Q: The target is acetylcholine receptor subunit beta-like 1 from Folsomia candida: MKFILCAVTLAILAAYSKAELDPEIPKKWKTREDAGVAVRDKLFEKLFATYKPENYAENSTVKVGVSLLDVSFDADNDIMNTNVWIRMLWKDNRLTWDEAEFPVGVLRIPADKVWKPDITLYNGVKPNMECFETNVIVYPNGMVLWVPPCHLQTYCNLTLNHGAYEEQICTLKFGSWTFDGFTMGLELYNNKNNTLVDVEDYFNRKWEVTQNTAVREEKFYDCCVEPYFNILFTLRFQRKPEGGATCKKH

The starting design is a 91-residue minibinder: MSLFDIDPEDFDVEEFVDKVRENPELKEAFKIAFNLMQDSALFRGGDSEGLSEEEEEAMKELKKEFPGILVIFFKIFQYLGDNPDLLDLLR

Predicted starting complex, target first:
Amino acid sequence: MKFILCAVTLAILAAYSKAELDPEIPKKWKTREDAGVAVRDKLFEKLFATYKPENYAENSTVKVGVSLLDVSFDADNDIMNTNVWIRMLWKDNRLTWDEAEFPVGVLRIPADKVWKPDITLYNGVKPNMECFETNVIVYPNGMVLWVPPCHLQTYCNLTLNHGAYEEQICTLKFGSWTFDGFTMGLELYNNKNNTLVDVEDYFNRKWEVTQNTAVREEKFYDCCVEPYFNILFTLRFQRKPEGGATCKKH
Amino acid sequence: MSLFDIDPEDFDVEEFVDKVRENPELKEAFKIAFNLMQDSALFRGGDSEGLSEEEEEAMKELKKEFPGILVIFFKIFQYLGDNPDLLDLLR
């Protein structure tokens, strides 16, 4: 049914034109929060009675994925700007429960209440990623899913040619800043055998994504016996013809 | 539809947020839409544990008719993150 589509559309159009919302739209949407509030409150109290978010999840492997929404390039400074969802999935064994005792399939928790991996953008312009801190999702088996929207600025050697079409090849490199590979594992997030940057919701009138690769790298340094893992995404962008024409030759 | 062919680069986030704040009905619709978009990002790729079938279908149709909608919502996320006094729009 189209009630949610109508509400979002009306909210955007009403903001531009001050149109009133259809009074039936809110009445046809049930919030997910109508079910099991008392059970969820008891579960939350049980899980967090002694939980300390400053203590890392032991024996955890973090799976990292990226969903790309938009790109822009600052050619004067060799910077690629990207708007992304960064998908992070890990296991925290302190956050488990028995569904027979607490019939709750998922629990939505403010991100500051749980330990989060220190996934860092290694080729970022700034030391910290600029992310909106969304809730985390916790499953009964202790899996934690966190998908914050982030604005990333990364260094990229941009091509400044004056041809009819321009091409940019840039990378996003992620890893834990403080944990070695013995303490925290790092893997690509795998969605139905797809570990690439997710471009399904990508929208940009100037740039088309034409190549997309993802690799997990393992590195050793002379100082140390520990491996260090990182995730390297490589994206190729081709400039679209001006005027909004579809590109049929490429 | 051409009505939904808004270029996200032309979207004035500050003007949009100001208009939502002025109208309680828009504010309520915005909270619903914001939560849906956040959940859509969490359950992307066919993992629908948090979305109903009806919500998934609606999101598919919205993205088809308004392909820049998630970019617009990302700009709103960024603006709210930069202006914490406005976070009551989410509650």
């Amino acid at each position: 049914m189209k009630f949610i589509l109508c509400a979002v559309t009306l909210a955007i159009l009403a903001a531009y034109s001050k149109a009133e919302l259809d009074p039936e739209i809110p009445k046809k949407w049930k919030t997910r929060e109508d079910a099991g509030v008392a059970v969820r409150d008891k579960l939350f109290e049980k899980l967090f009675a002694t939980y300390k978010p400053e203590n890392y999840a032991e024996n955890s492997t973090v799976k990292v994925g990226v969903s790309l929404l938009d790109v822009s390039f600052d050619a004067d400074n060799d910077i690629m700007n990207t708007n992304v969802w960064i998908r992070m999935l890990w296991k925290d064994n302190r956050l488990t429960w028995d569904e027979a005792e607490f019939p709750v399939g998922v629990l939505r928790i403010p991100a500051d209440k749980v330990w989060k991996p220190d996934i860092t953008l290694y080729n970022g312009v700034k030391p910290n990623m600029e992310c909106f801190e969304t809730n985390v999702i916790v499953y009964p088996n202790g899996m934690v899913l966190w998908v914050p929207p982030c604005h990333l600025q990364t260094y990229c050697n941009l091509t400044l040619n004056h041809g009819a079409y321009e091409e940019q090849i840039c990378t996003l490199k992620f890893g834990s800043w403080t944990f070695d590979g013995f303490t925290m594992g790092l893997e690509l997030y795998n969605n139905k055998n797809n570990t690439l940057v997710d471009v399904e919701d990508y929208f940009n009138r100037k740039w088309e994504v034409t190549q997309n690769t993802a690799v997990r790298e393992e590195k050793f340094y002379d100082c140390c016996v520990e491996p260090y893992f990182n995730i390297l995404f490589t994206l190729r962008f081709q400039r679209k013809p001006e005027g909004g024409a579809t590109c049929k030759k490429h | 539809m051409s009505l939904f062919d808004i270029d996200p680069e032309d979207f004035d986030v500050e003007e949009f947020v100001d208009k939502v704040r002025e109208n309680p009905e828009l504010k309520e619709a915005f909270k619903i839409a914001f939560n849906l978009m956040q959940d859509s990002a969490l359950f992307r790729g066919g993992d629908s544990e948090g979305l109903s079938e009806e919500e998934e279908e609606a999101m598919k149709e919205l993205k088809k008719e308004f392909p820049g909608i998630l970019v617009i919502f990302f700009k709103i996320f960024q603006y709210l993150g930069d202006n914490p006094d406005l976070l009551d729009l989410l509650r």

Where do they meet?

A: The binder's second and fourth helices lie against target strands bearing Trp85, Arg87 and Pro149 and loops bearing Phe132 and Asp201. The binder also touches the target's N-terminal segment. All structures and outcomes here are predictions, not measurements.

Q: What do Glu25Arg, Phe34Glu and Glu61Pro do to the binder?

A: The candidate ranks lower, with no reliable pose. Phe34 rests against target Phe132, where a charge probably fits poorly, but proline could also disrupt the third helix.

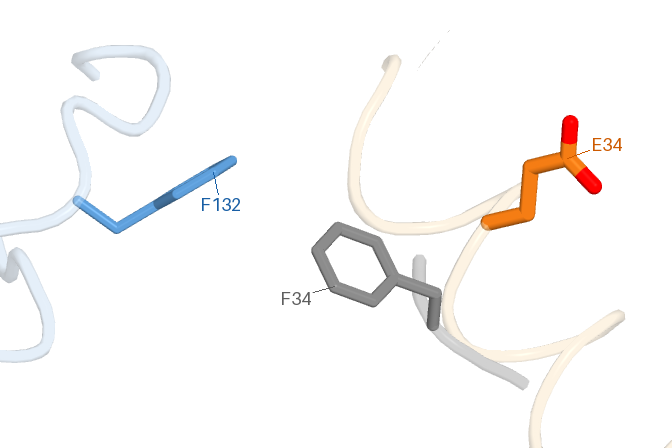
Phe34Glu overlaid on the earlier pose near Phe132, with the old side chain gray, the new orange and target residues blue. The close-ups each come from a single predicted structure, whose polar contacts are dashed; a bond that most other predictions lack is treated as absent in the text.

Q: And Phe74Ile with Leu80Gln?

A: The modelled interface deteriorates sharply, and the binder's placement becomes uncertain. Phe74 lies against target Leu69, Asn83, Pro149, Cys150 and His151, while Leu80 only grazes Phe132. Either mutation could be responsible.

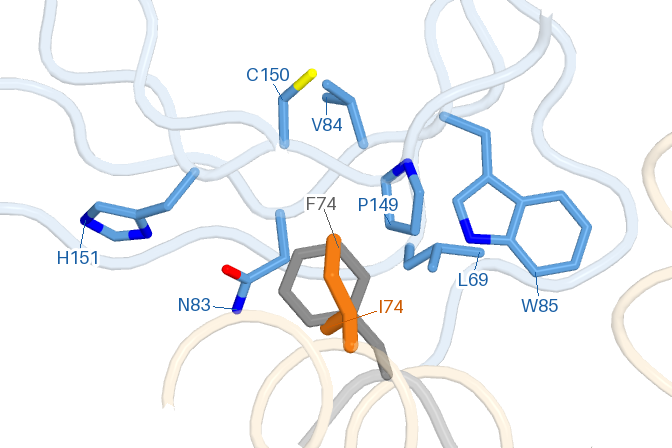
Phe74Ile near target Leu69, Asn83, Pro149 and His151.

Q: What about Phe74Leu alone?

A: It is predicted to bind more weakly, without a dependable pose. Leucine is still hydrophobic, so in this incumbent the ring's shape seems to matter.

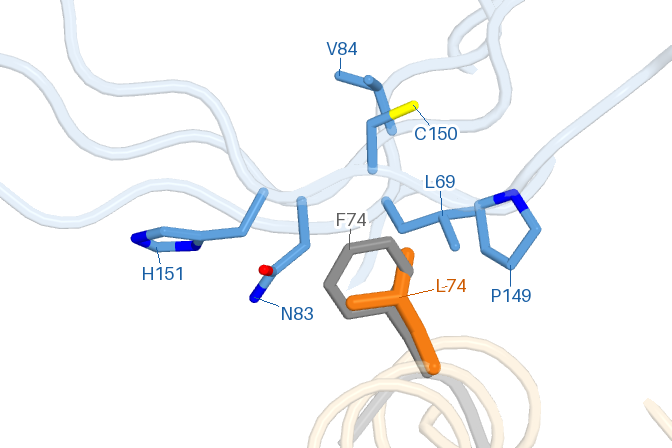
Phe74Leu near target Leu69, Asn83, Pro149 and His151.

Q: Lys63His with Phe74Val?

A: These are predicted to impair binding severely. No clear pose emerges. Besides removing the ring, the pair gives up the lysine that forms a salt bridge with target Asp201.

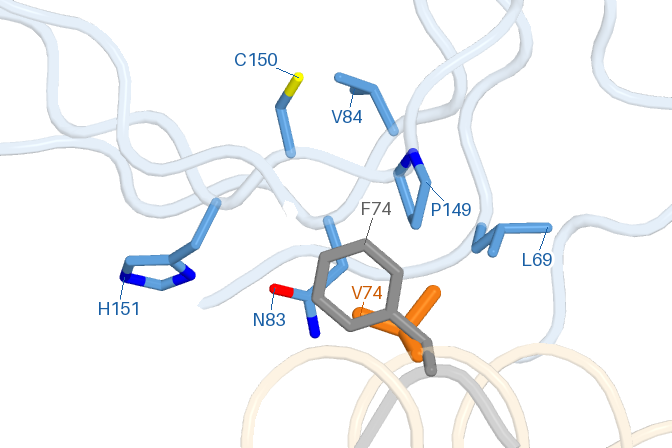
Phe74Val overlaid on the earlier pose near target Leu69, Asn83 and His151.

Q: How do Glu25Val and Phe74Tyr fare?

A: The candidate ranks far lower and cannot be placed reliably. Valine removes a charge that could repel target Glu20, while tyrosine adds a hydroxyl that may crowd the patch around Pro149.

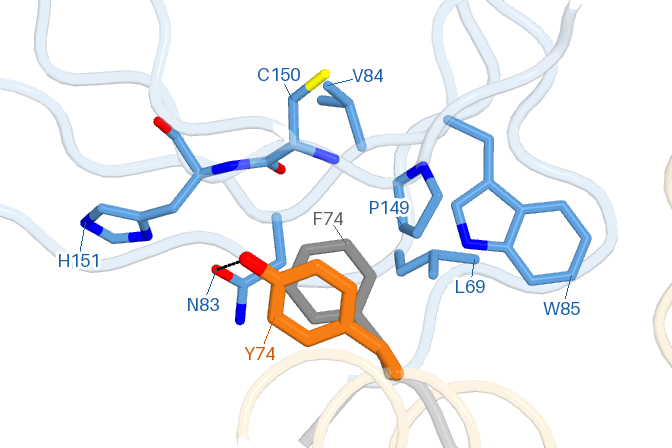
Phe74Tyr near target Asn83, Trp85, Pro149 and His151.

Q: And Leu80Arg?

A: It is expected to be a weaker binder, its pose unresolved. Leu80's faint contact with target Phe132 hardly explains this; the leucine may support the binder's own fold.

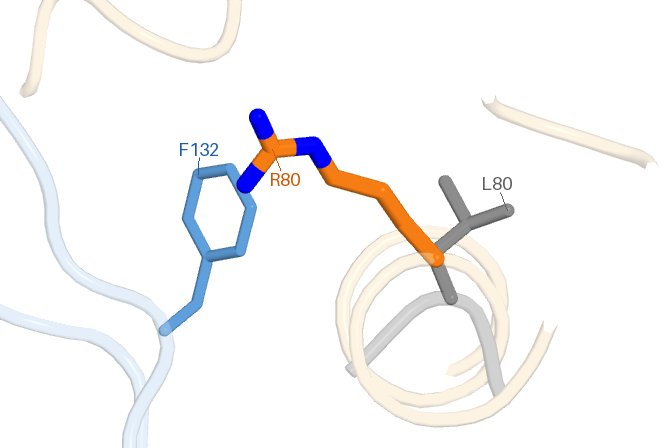
Leu80Arg beside target Phe132.

Q: What follows from Leu36Phe and Leu51Val?

A: The ranking is essentially unchanged, so the incumbent stays. Binder Leu36 loses its packing against target Ile4, and Leu51 its light touch on Arg32. The pose shifts, and those contacts appear dispensable.

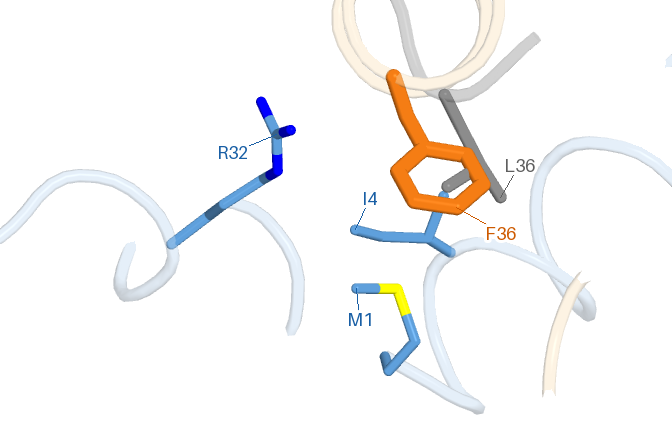
Leu36Phe near target Met1, Ile4 and Arg32.

Q: Lys19Glu, Pro67Leu and Val71Ile?

A: The modelled interface deteriorates badly, leaving no trustworthy pose. In the incumbent, Lys19 hydrogen-bonds to the target backbone at Ala15 and Tyr16, Pro67 meets Phe203, and Val71 meets Leu69 and Asp70. The effects cannot be separated.

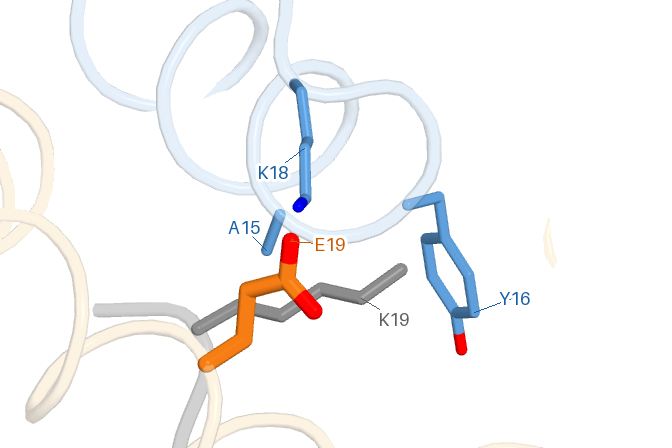
Lys19Glu overlaid on the earlier pose near target Ala15, Tyr16 and Lys18.

Q: How about Leu42Ala, Glu55Asp and Phe74Tyr?

A: Much weaker binding is predicted, with the placement again uncertain. Alanine cannot match Leu42's reach toward target Ile137 and Val147, aspartate shortens the partner of target Arg32, and tyrosine may crowd its site.

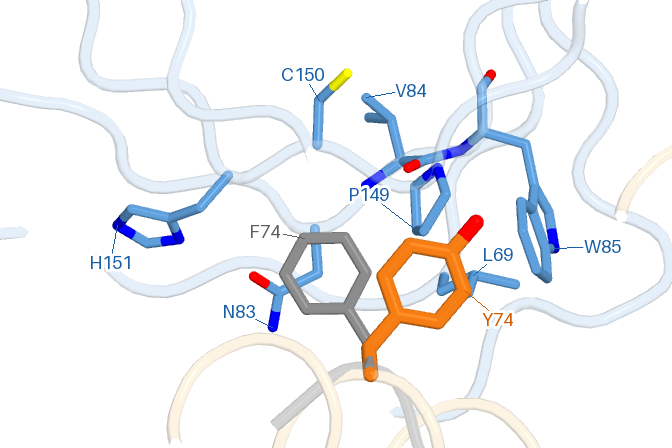
Phe74Tyr near target Leu69, Asn83, Pro149 and His151.

Q: What does Ser40Tyr do?

A: It is predicted to improve binding greatly, and becomes the incumbent. This second-helix serine has no consistent target contact. In a shifted pose, tyrosine lies against target Trp29 and Asp201 and hydrogen-bonds to Asp201. A long ring with a polar tip apparently bridges a gap serine cannot.

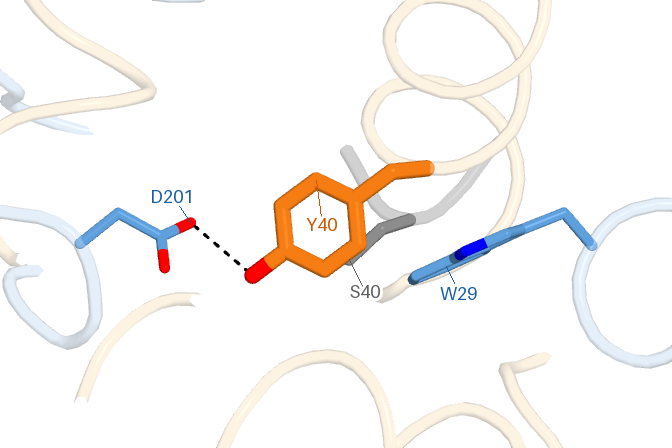
Ser40Tyr with target Trp29 and Asp201.

Q: And Phe11Tyr, Glu55Arg and Phe74Ala?

A: The candidate ranks higher, and all three carry forward. Tyr11 gains contact with target Leu5, Arg55 trades the Arg32 salt bridge for packing on Ile25, and Ala74 keeps only Asn83. As the pose shifts, binder Tyr40 reaches target Trp85 and binder Gln78 hydrogen-bonds to His151. No mutation earns sole credit, but with Tyr40 present the ring at 74 looks unnecessary.

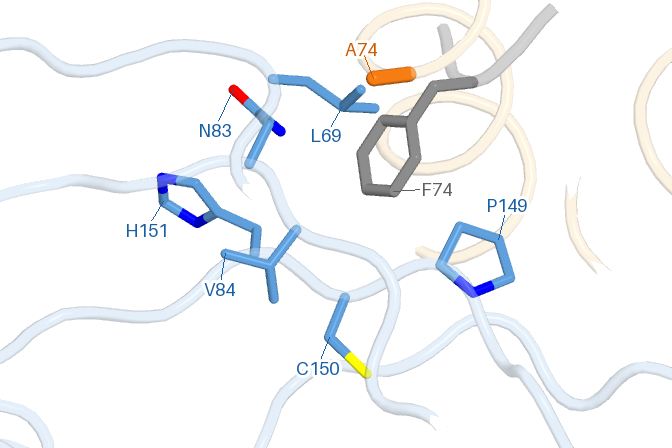
Phe74Ala near target Leu69, Asn83, Pro149 and His151.

Q: What about Glu49Asp?

A: The ranking holds about level, and the mutation is not kept. Unlike the glutamate, this loop aspartate forms a salt bridge with target Arg32. Solvent exposure may make that pairing worth little.

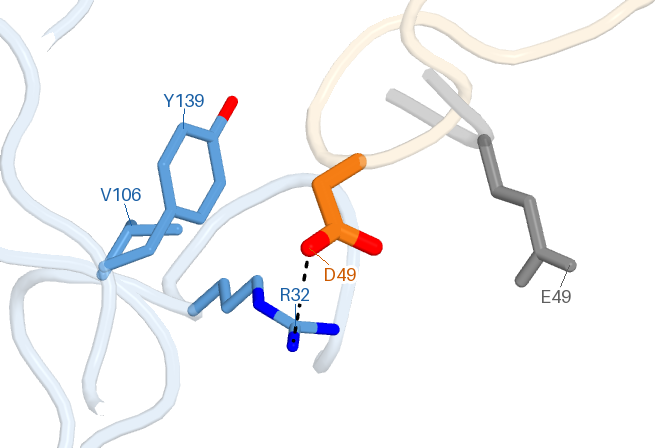
Glu49Asp near target Arg32, Val106 and Tyr139.

Q: Tyr11Phe, Tyr40Ser and Arg55Glu?

A: This is expected to be a far weaker binder. Glu55 regains target Arg32, but Phe11 loses Leu5, and Ser40 loses Asp201 and only brushes Trp85. Given the effect of Ser40Tyr alone, removing that tyrosine is the likeliest cause.

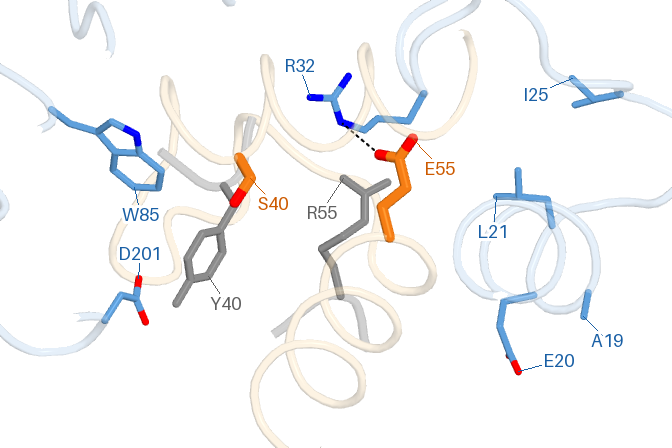
Arg55Glu and Tyr40Ser with target Ile25, Arg32, Trp85 and Asp201.

Q: And Asp5Ser with Ser52Asn?

A: The candidate ranks lower. Ser5 keeps a backbone hydrogen bond with target Arg205 but loses the salt bridge, while Asn52 just grazes target Trp29. The missing charge is a plausible cause, though not isolated.

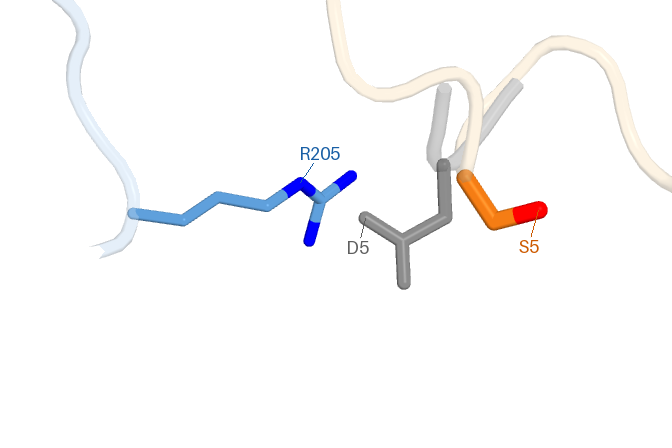
Asp5Ser beside target Arg205.

Q: What comes of Gly45Ser and Arg55Glu?

A: The pair is predicted to bind more tightly and gives a new incumbent. Gly45 only skims target Asn191. In a shifted pose, Ser45 hydrogen-bonds to Arg87, rests against it and Val147, and makes a backbone hydrogen bond with Tyr189. Glu55 gives up target Ile25 and finds no regular partner. The contacts point to the serine, though it is not tested alone.

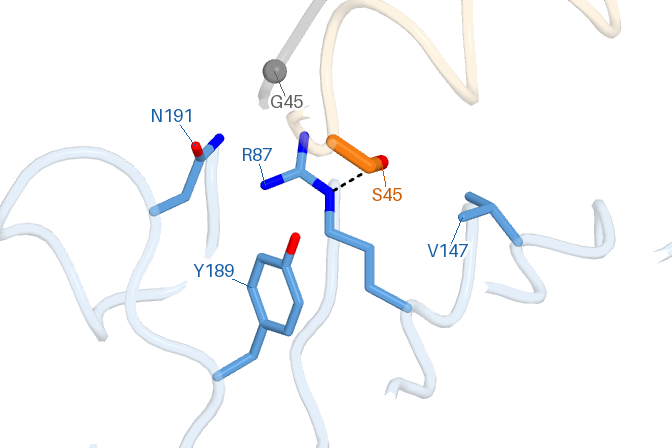
Gly45Ser with target Arg87, Val147, Tyr189 and Asn191.

Q: Ile6Thr, Glu15Gln and Gly46Glu?

A: The modelled interface deteriorates markedly. Thr6 moves from near target Arg205 onto Leu5, Gln15 brushes Phe3, and Glu46 loses glycine's light contacts with Tyr189 and Asn191. The pose shifts, and binder Arg44 loses a backbone hydrogen bond with target Arg87, although Ala41 and Leu42 gain them. The contacts leave the cause unclear.

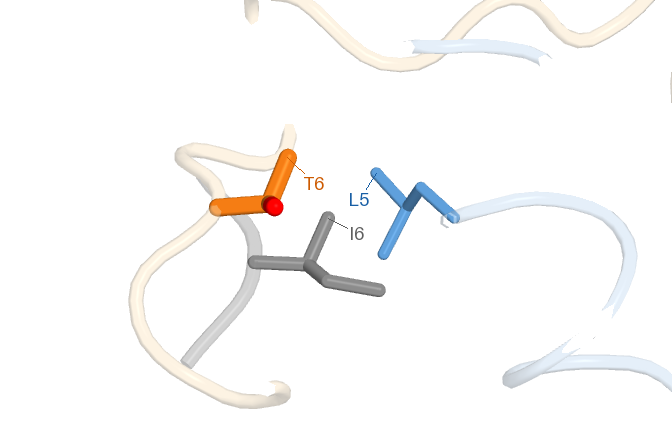
Ile6Thr beside target Leu5, with the old binder overlaid on the new pose.

Q: Which design is best overall?

A: The one carrying Phe11Tyr, Ser40Tyr, Gly45Ser and Phe74Ala, with Glu55 restored. It ranks far above the start, and its interface is predicted with confidence: MSLFDIDPEDYDVEEFVDKVRENPELKEAFKIAFNLMQDYALFRSGDSEGLSEEEEEAMKELKKEFPGILVIFAKIFQYLGDNPDLLDLLR

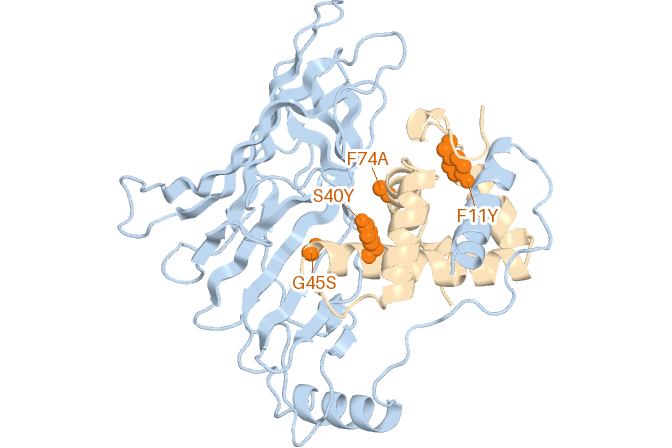
The final complex, target pale blue and binder pale orange, with side chains that differ from the start as orange spheres.

Q: What does this target want from a binder?

A: The predictions most clearly favor tyrosine at binder position 40, against target Trp85 and Asp201. Along the same helix, the best design has hydrophobic Leu42 on target Ile137, Leu145 and Val147, and small, polar Ser45 at Arg87. Binder Phe34 and Phe77 cover target Phe132. Charges are paired too: binder Asp5 with target Arg205, Asp39 with Arg108, and Arg44 and Lys63 with Asp201. Many of these positions are never varied alone.

Position 74 appears to depend on context: alanine is accepted alongside Tyr40, whereas every candidate replacing the phenylalanine without Tyr40 ranks lower. The predictions argue against serine at 40, arginine at 80 and, less certainly, losing the charge at 5. Salt bridges to target Arg32 seem to offer little.